Biochemist: How does a small protein cover exposed hydrophobic side chains while also satisfying the charges and loop backbone around them? That is the problem at this site on the Stage 0 sporulation protein A homolog from Bacillota.

The target sequence is: MAIRVLVVDDAVFMRTVLKKMLVEDGYEVCGEAGNGLEAIKLAKELTPDVVTLDITMPEMDGVTALPKIMEVSPNSKVIMCSAMGQQPMVVEAIKNGAKDFIVKPFQKARVVQAIENVMSK

The starting minibinder, 94 residues long, is: QSLLKQLAESYRDFVDGEISPARALRQLRRITRGLKREFAGLPDRFGRAFDAVLAGIDRAEARVREPSVRADIVALFNRAARVQQDAVAERASQ

Predicted complex (target, then binder):
Amino acid sequence: MAIRVLVVDDAVFMRTVLKKMLVEDGYEVCGEAGNGLEAIKLAKELTPDVVTLDITMPEMDGVTALPKIMEVSPNSKVIMCSAMGQQPMVVEAIKNGAKDFIVKPFQKARVVQAIENVMSK
Amino acid sequence: QSLLKQLAESYRDFVDGEISPARALRQLRRITRGLKREFAGLPDRFGRAFDAVLAGIDRAEARVREPSVRADIVALFNRAARVQQDAVAERASQ
Repeated sequence: MAIRVLVVDDAVFMRTVLKKMLVEDGYEVCGEAGNGLEAIKLAKELTPDVVTLDITMPEMDGVTALPKIMEVSPNSKVIMCSAMGQQPMVVEAIKNGAKDFIVKPFQKARVVQAIENVMSK
Repeated sequence: QSLLKQLAESYRDFVDGEISPARALRQLRRITRGLKREFAGLPDRFGRAFDAVLAGIDRAEARVREPSVRADIVALFNRAARVQQDAVAERASQ
């Protein structure tokens, strides 16, 4: 069965880019969220295999959402999505249980590698 | 297909190295002009925001052979996308 990915980013454009990459490589995008609160709700409802979690979002940011997502969907592997210059927040997220990170702008090969890595662990 | 989807395709092609900086700027300009036309009925600040992107594209074209221009092109894609997202929200509020 296809790996099920929840895509979390407040920018519709970035979700559009990432969804297309994922679908082309045989992943299923099982849901989308524009903030951390929606992400927690959907993680509980959908129990995705992978969550791609952007850091900066309105309502609730990704670093805050991360432990709550892991609580409601403990088998989900969280990959943080960061912009340039967010290294401290990435480090904090990794310490708090995120399994990998990808840096914008997304390259397909790196996104696929991150998913393969977290699913092998 | 919608201009947002074209923007996303052009962005991905550029980031993945499928198109050159010059070609990416040409596509981005065409798409940005299309977006400006699509949202022409909104307050003038949106047209000005799209014009600022177009001005940025002109500046990037002057530096198209410099390796550092790649980061600027990525930023211009993101700026165009943000203006588009704000324009959609404005239209929905009317």

Structural biologist: The binder faces that site with helices 1 and 4. All structures here are predicted, and the binding verdicts are computed from them, not measured.

Biochemist: Binder Ala8, on helix 1, rests against target Phe13 and Thr16. How does Ala8→Tyr rank against the start?

Structural biologist: Far below it in predicted binding. No reliable bound arrangement emerges, but a phenol ring probably needs more room than this methyl group occupies.

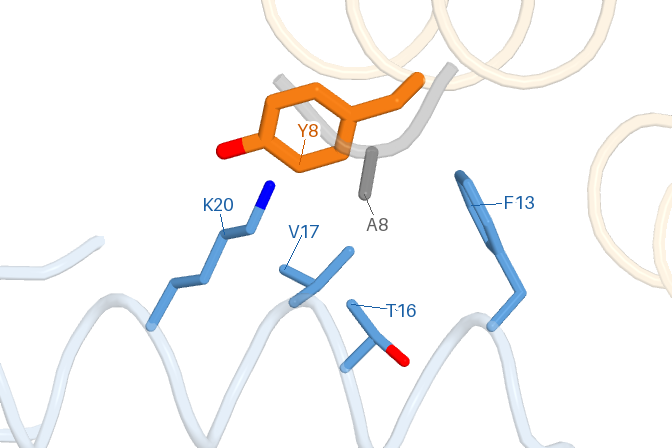
Ala8→Tyr, with the old side chain gray, the new one orange, and target Phe13, Thr16, Val17 and Lys20 blue. Dashes in these pictures mark polar contacts in a single prediction; only those that persist from model to model count as bonds in the text.

Biochemist: On helix 4, Asn78 only grazes target Phe13 and Met14. What is your verdict on Asn78→Asp?

Structural biologist: Very unfavourable; predicted binding falls sharply. The binder's placement is uncertain, though a negative charge beside those hydrophobic residues could be costly.

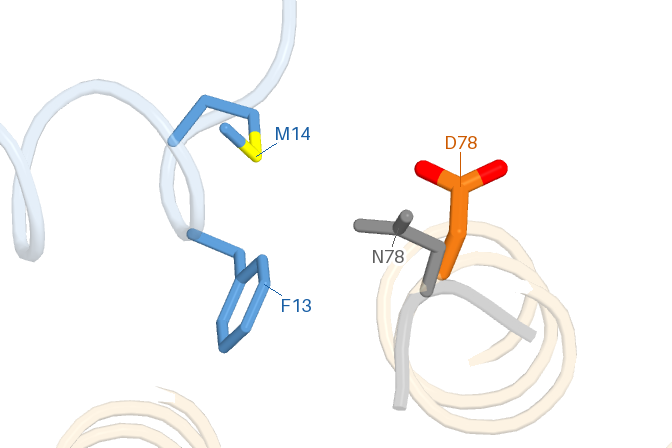
Asn78→Asp beside target Phe13 and Met14.

Biochemist: Back to Ala8, against target Phe13 and Thr16. Is Ala8→Ser better, worse or a tie?

Structural biologist: Far worse in the prediction, with no dependable complex to inspect. Serine is small, so I suspect its hydroxyl loses water without finding a partner.

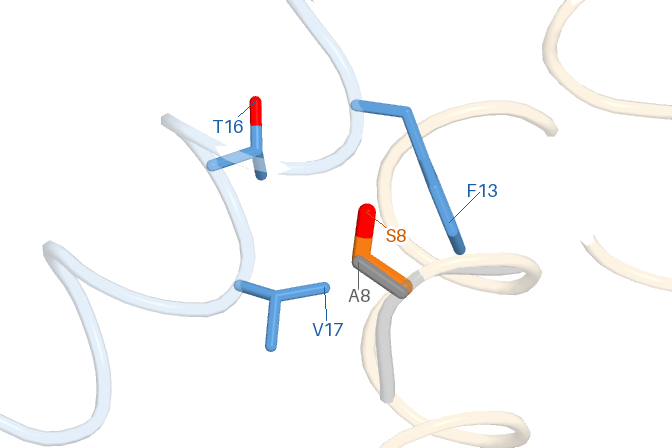
Ala8→Ser overlaid on the starting pose, with target Phe13, Thr16 and Val17.

Biochemist: Leu7 on helix 1 and Ala81 on helix 4 both contact target Phe13. Does Leu7→Val + Ala81→Met make a weaker binder?

Structural biologist: Yes, it is predicted to be weaker, and its position is unresolved. Shortening one neighbour and enlarging another may spoil the fit around that ring, but I cannot separate the two.

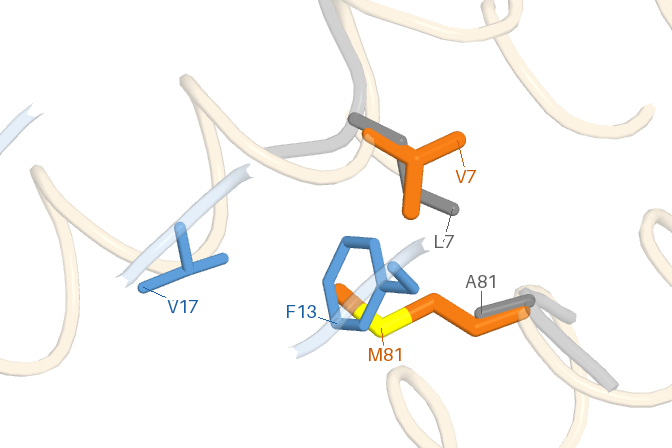
Leu7→Val + Ala81→Met overlaid on the starting pose, with target Phe13 and Val17.

Biochemist: Asp16, on helix 1, just brushes target Gln107 and Lys108. Does Asp16→Trp improve binding?

Structural biologist: No, modelled binding declines steeply. Without a trustworthy placement, indole bulk and the loss of an acid near lysine both remain possible causes.

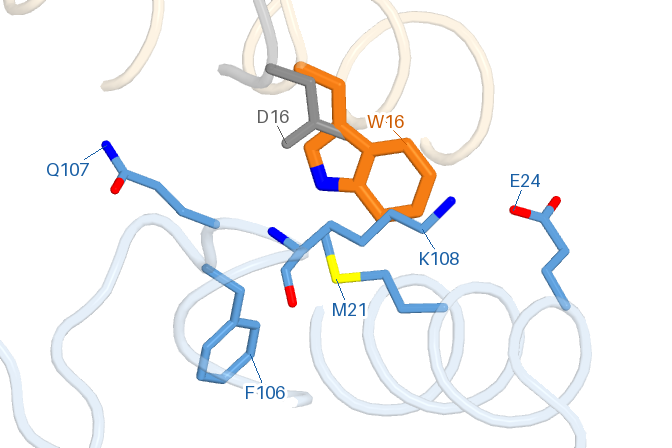
Asp16→Trp with target Met21, Glu24, Gln107 and Lys108.

Biochemist: Tyr11 on helix 1 lies against target Phe13, Met14 and Val17, while Gln85 on helix 4 hydrogen-bonds to the backbone of target Asp10 and Val12. Does Tyr11→Trp + Gln85→Trp cost anything?

Structural biologist: Yes, much predicted binding is lost, and the docking is uncertain. Either ring might crowd the interface, and the glutamine amide is gone. The start remains the current lead.

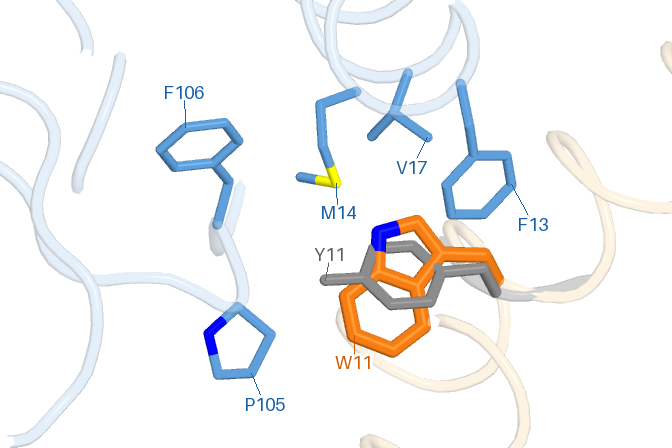
Tyr11→Trp overlaid on the starting pose, with target Phe13, Met14 and Val17.

Biochemist: Arg12, on helix 1, touches target Met21 and forms a salt bridge with target Glu24. Where does Arg12→Ile rank?

Structural biologist: Far above the start in predicted binding. Isoleucine nestles against target Val17, Lys20 and Met21, and that hydrophobic fit probably outweighs the lost bridge. Binder Ala8 also gains packing with target Val17, binder Glu9 with target Lys20, and binder Val15 makes a backbone hydrogen bond to target Gln107. This becomes the current lead.

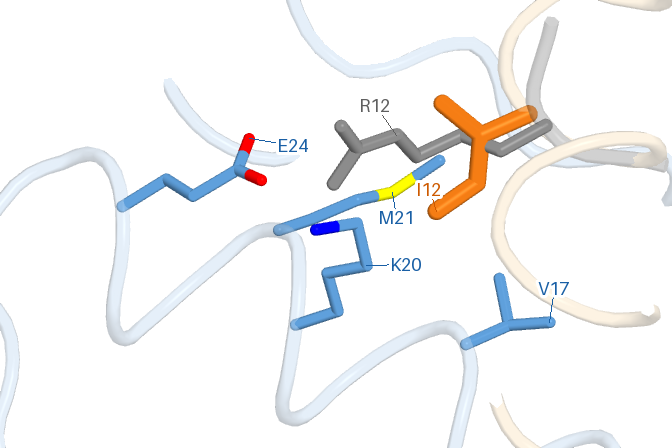
Arg12→Ile with target Val17, Lys20, Met21 and Glu24.

Biochemist: On this lead's helix 1, Glu9 packs and pairs its charge with target Lys20, and Asp16 hydrogen-bonds to the backbone of target Lys108. Your verdict on Glu9→Asp + Asp16→Tyr?

Structural biologist: Strongly unfavourable; computed binding drops, leaving no credible arrangement. Shortening one acid or replacing the other with a ring could be responsible; this pair alone cannot say which.

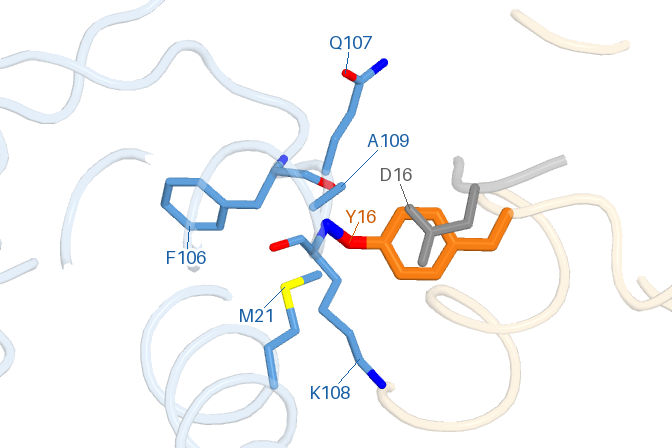
Asp16→Tyr from the paired mutations, with target Met21, Gln107 and Lys108.

Biochemist: Lys5, on helix 1, makes only glancing contact with target Thr16. Would you tag Lys5→Asp better, worse or a tie?

Structural biologist: Better, by prediction. The aspartate packs against target Lys20 and forms a salt bridge with it, and binder Ala8 now reaches that lysine too. Reversing the charge plausibly turns repulsion into attraction. The current lead now carries Asp5 and Ile12.

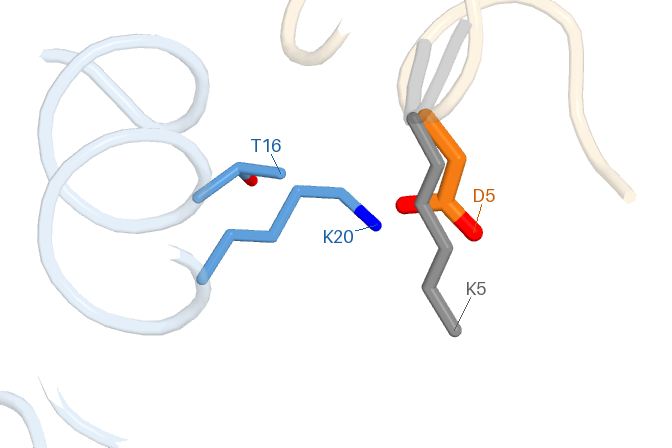
Lys5→Asp with target Thr16 and Lys20.

Biochemist: Binder Tyr11 now contacts target Phe13 and Val17, and Arg82 on helix 4 forms a salt bridge with target Asp10. Is Tyr11→Ile + Arg82→Gln weaker?

Structural biologist: Yes, weaker in the model. Of those partners, binder Ile11 keeps only target Phe13, while binder Gln82 finds no stable contact. Binder Gln85 also stops packing against target Val12. Lost packing and the missing bridge may both contribute.

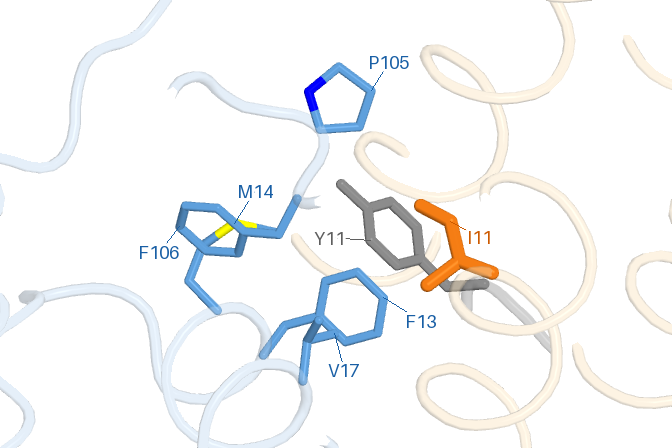
Tyr11→Ile with target Phe13, Met14, Val17 and Pro105.

Biochemist: Binder Glu9 has both packing and a salt bridge with target Lys20. Does Glu9→Asp alone improve on the current lead?

Structural biologist: No, predicted binding is on a par. The shorter acid keeps the bridge without the packing, while binder Asp5 loses its own bridge and binder Ala8 leaves target Val17. One acid pairing with the lysine may suffice here. Glu9 stays, and suspicion for the earlier pair shifts to Asp16→Tyr.

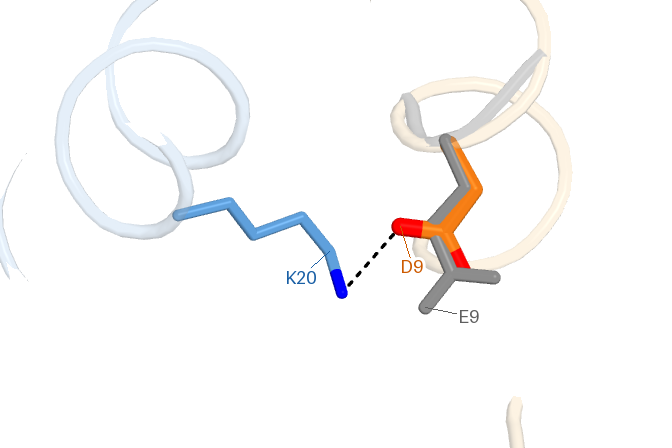
Glu9→Asp beside target Lys20.

Biochemist: Binder Gln85 hydrogen-bonds to the backbone of target Asp10 and Val12, and leans on that valine. Does Gln85→Ile cost anything?

Structural biologist: Yes, a great deal of predicted binding. Isoleucine still touches the valine, but its side chain cannot make those hydrogen bonds, which probably anchor helix 4. The salt bridges from binder Asp5 and Arg82 disappear too.

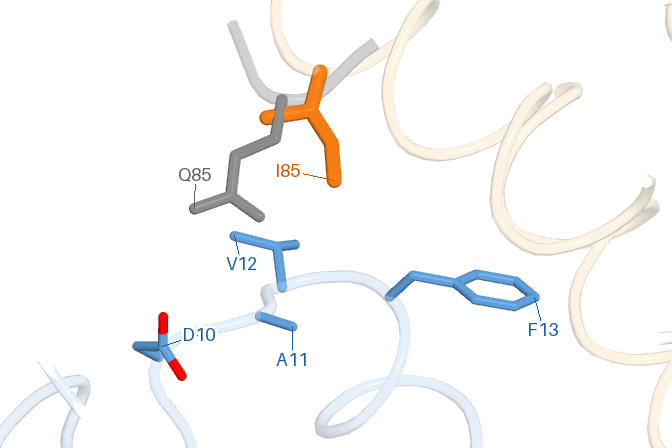
Gln85→Ile with target Asp10, Ala11, Val12 and Phe13.

Biochemist: Binder Ala8 is now surrounded by target Phe13, Thr16, Val17 and Lys20. How does Ala8→Tyr rank in this setting?

Structural biologist: Far below the current lead in predicted binding, again without a convincing placement. The mutations carried forward apparently create no room for a ring where these helices meet.

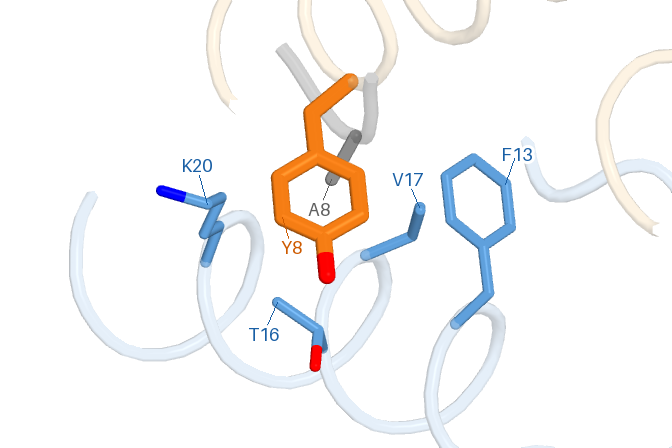
Ala8→Tyr among target Phe13, Thr16, Val17 and Lys20.

Biochemist: Binder Asp16 still hydrogen-bonds to the backbone of target Lys108. What verdict does Asp16→Tyr get by itself?

Structural biologist: Very unfavourable; expected binding plunges, so this mutation could account for the earlier pair's result. The geometry is unreliable, but as with tryptophan, an aromatic ring seems a poor substitute for the acid.

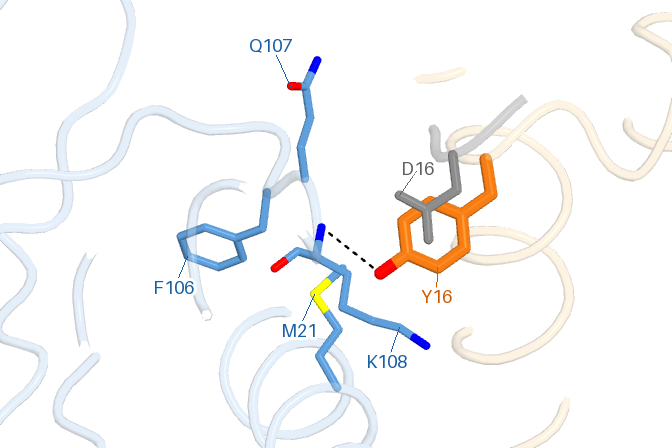
Asp16→Tyr with target Met21, Phe106, Gln107 and Lys108.

Biochemist: Binder Leu7 sits against target Phe13. Better, worse or a tie for Leu7→Trp?

Structural biologist: Far worse, as computed. Tryptophan still meets target Phe13, but binder Ala8 loses that contact, and binder Ile12 loses target Lys20. The larger ring may nudge helix 1 out of its seat.

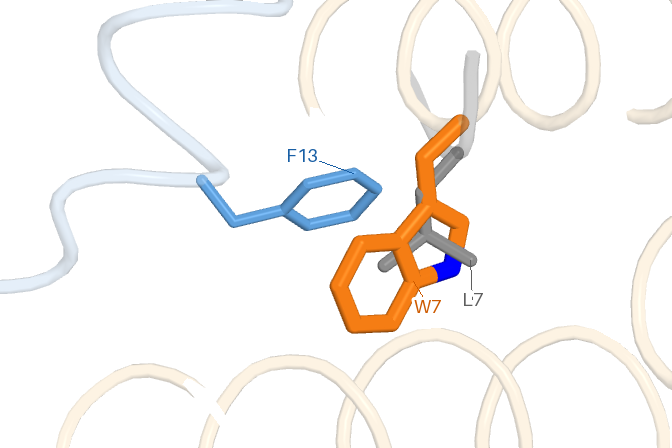
Leu7→Trp beside target Phe13.

Biochemist: Binder Asp16 holds the backbone of target Lys108, and binder Ala81 rests on target Phe13. Does Asp16→Glu + Ala81→Gly weaken binding?

Structural biologist: No, it is predicted to be stronger. Glutamate keeps the hydrogen bond and adds packing against target Lys108, while glycine scarcely reaches target Phe13. Binder Gln85 gains contact with target Ala11, although binder Ala8 loses packing with target Phe13, as does binder Val15 with target Pro105 and Gln107. Longer reach or a resettled helix 4 might help, but neither mutation is tested alone. Both are carried forward.

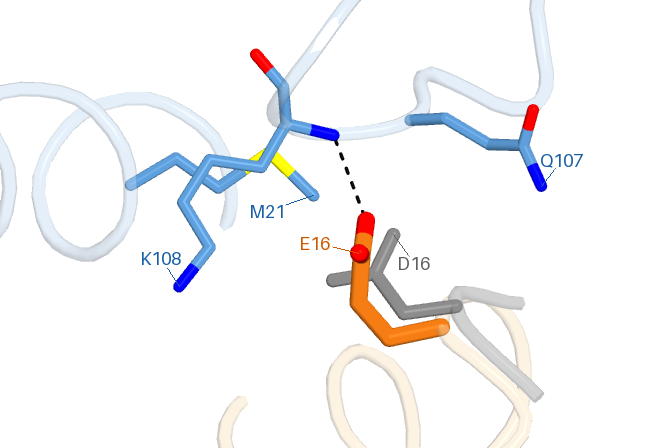
Asp16→Glu with target Met21, Gln107 and Lys108.

Biochemist: Binder Leu7 still contacts target Phe13, and binder Ala8 meets target Thr16, Val17 and Lys20. Does Leu7→Tyr + Ala8→Gln improve binding?

Structural biologist: No, predicted binding declines greatly, with no well-defined complex. Both replacements are larger and more polar, so crowding or buried polar groups could explain it, though their shares are unknown.

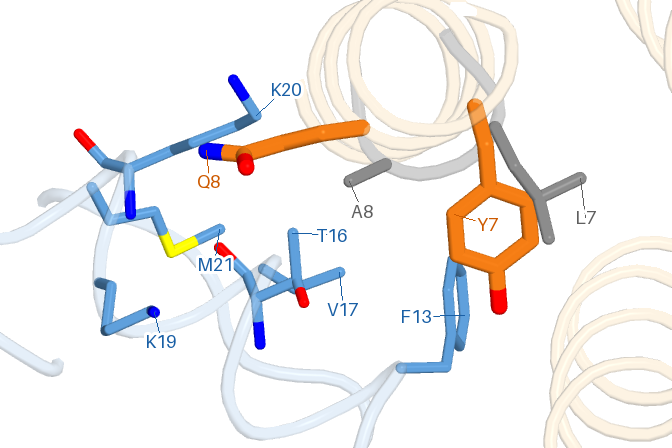
Leu7→Tyr + Ala8→Gln overlaid on the preceding lead's pose, with target Phe13, Thr16, Val17 and Lys20.

Biochemist: Which design ranks highest overall?

Structural biologist: The one with Lys5→Asp + Arg12→Ile + Asp16→Glu + Ala81→Gly, predicted to bind far better than the start, with a confidently modelled interface.

Its sequence is: QSLLDQLAESYIDFVEGEISPARALRQLRRITRGLKREFAGLPDRFGRAFDAVLAGIDRAEARVREPSVRADIVALFNRAGRVQQDAVAERASQ

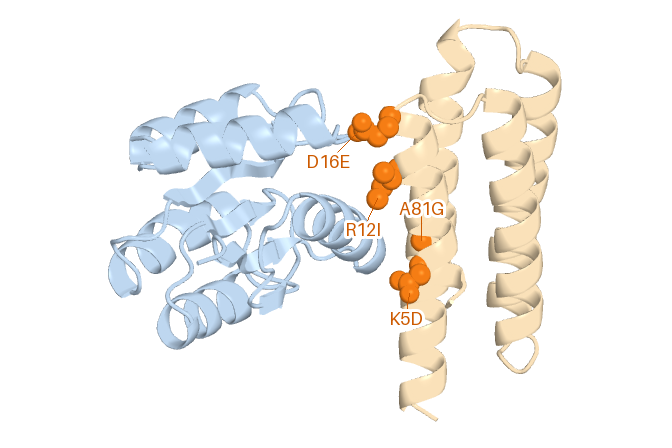
The whole final complex, with the target pale blue, the binder pale orange, and side chains that differ from the start as orange spheres.

Biochemist: So what does this target want from a binder?

Structural biologist: The predictions favour a closely fitted hydrophobic centre. Binder Leu4, Leu7, Tyr11 and Phe77 gather around target Phe13, and binder Val74 covers target Pro105. Against the target helix bearing Val17, Lys20 and Met21, they favour a small, nonpolar alanine at binder position 8 and isoleucine over arginine at 12.

Around that centre, they favour matched polar partners: acids at binder positions 5 and 9 for target Lys20, an acid at 16 for the backbone of target Lys108, and glutamine at 85 for the backbone of target Asp10 and Val12. The best design also pairs binder Arg82 with target Asp10, although that arginine, like binder Tyr11, is never changed alone. Binder Glu16 and Gly81 are supported only as a pair.

On the binder, the predictions disfavour bulk or polarity at 8, large rings at 7 and 16, an acid at 78, and trading the hydrogen bonds at 85 for hydrophobic contact alone.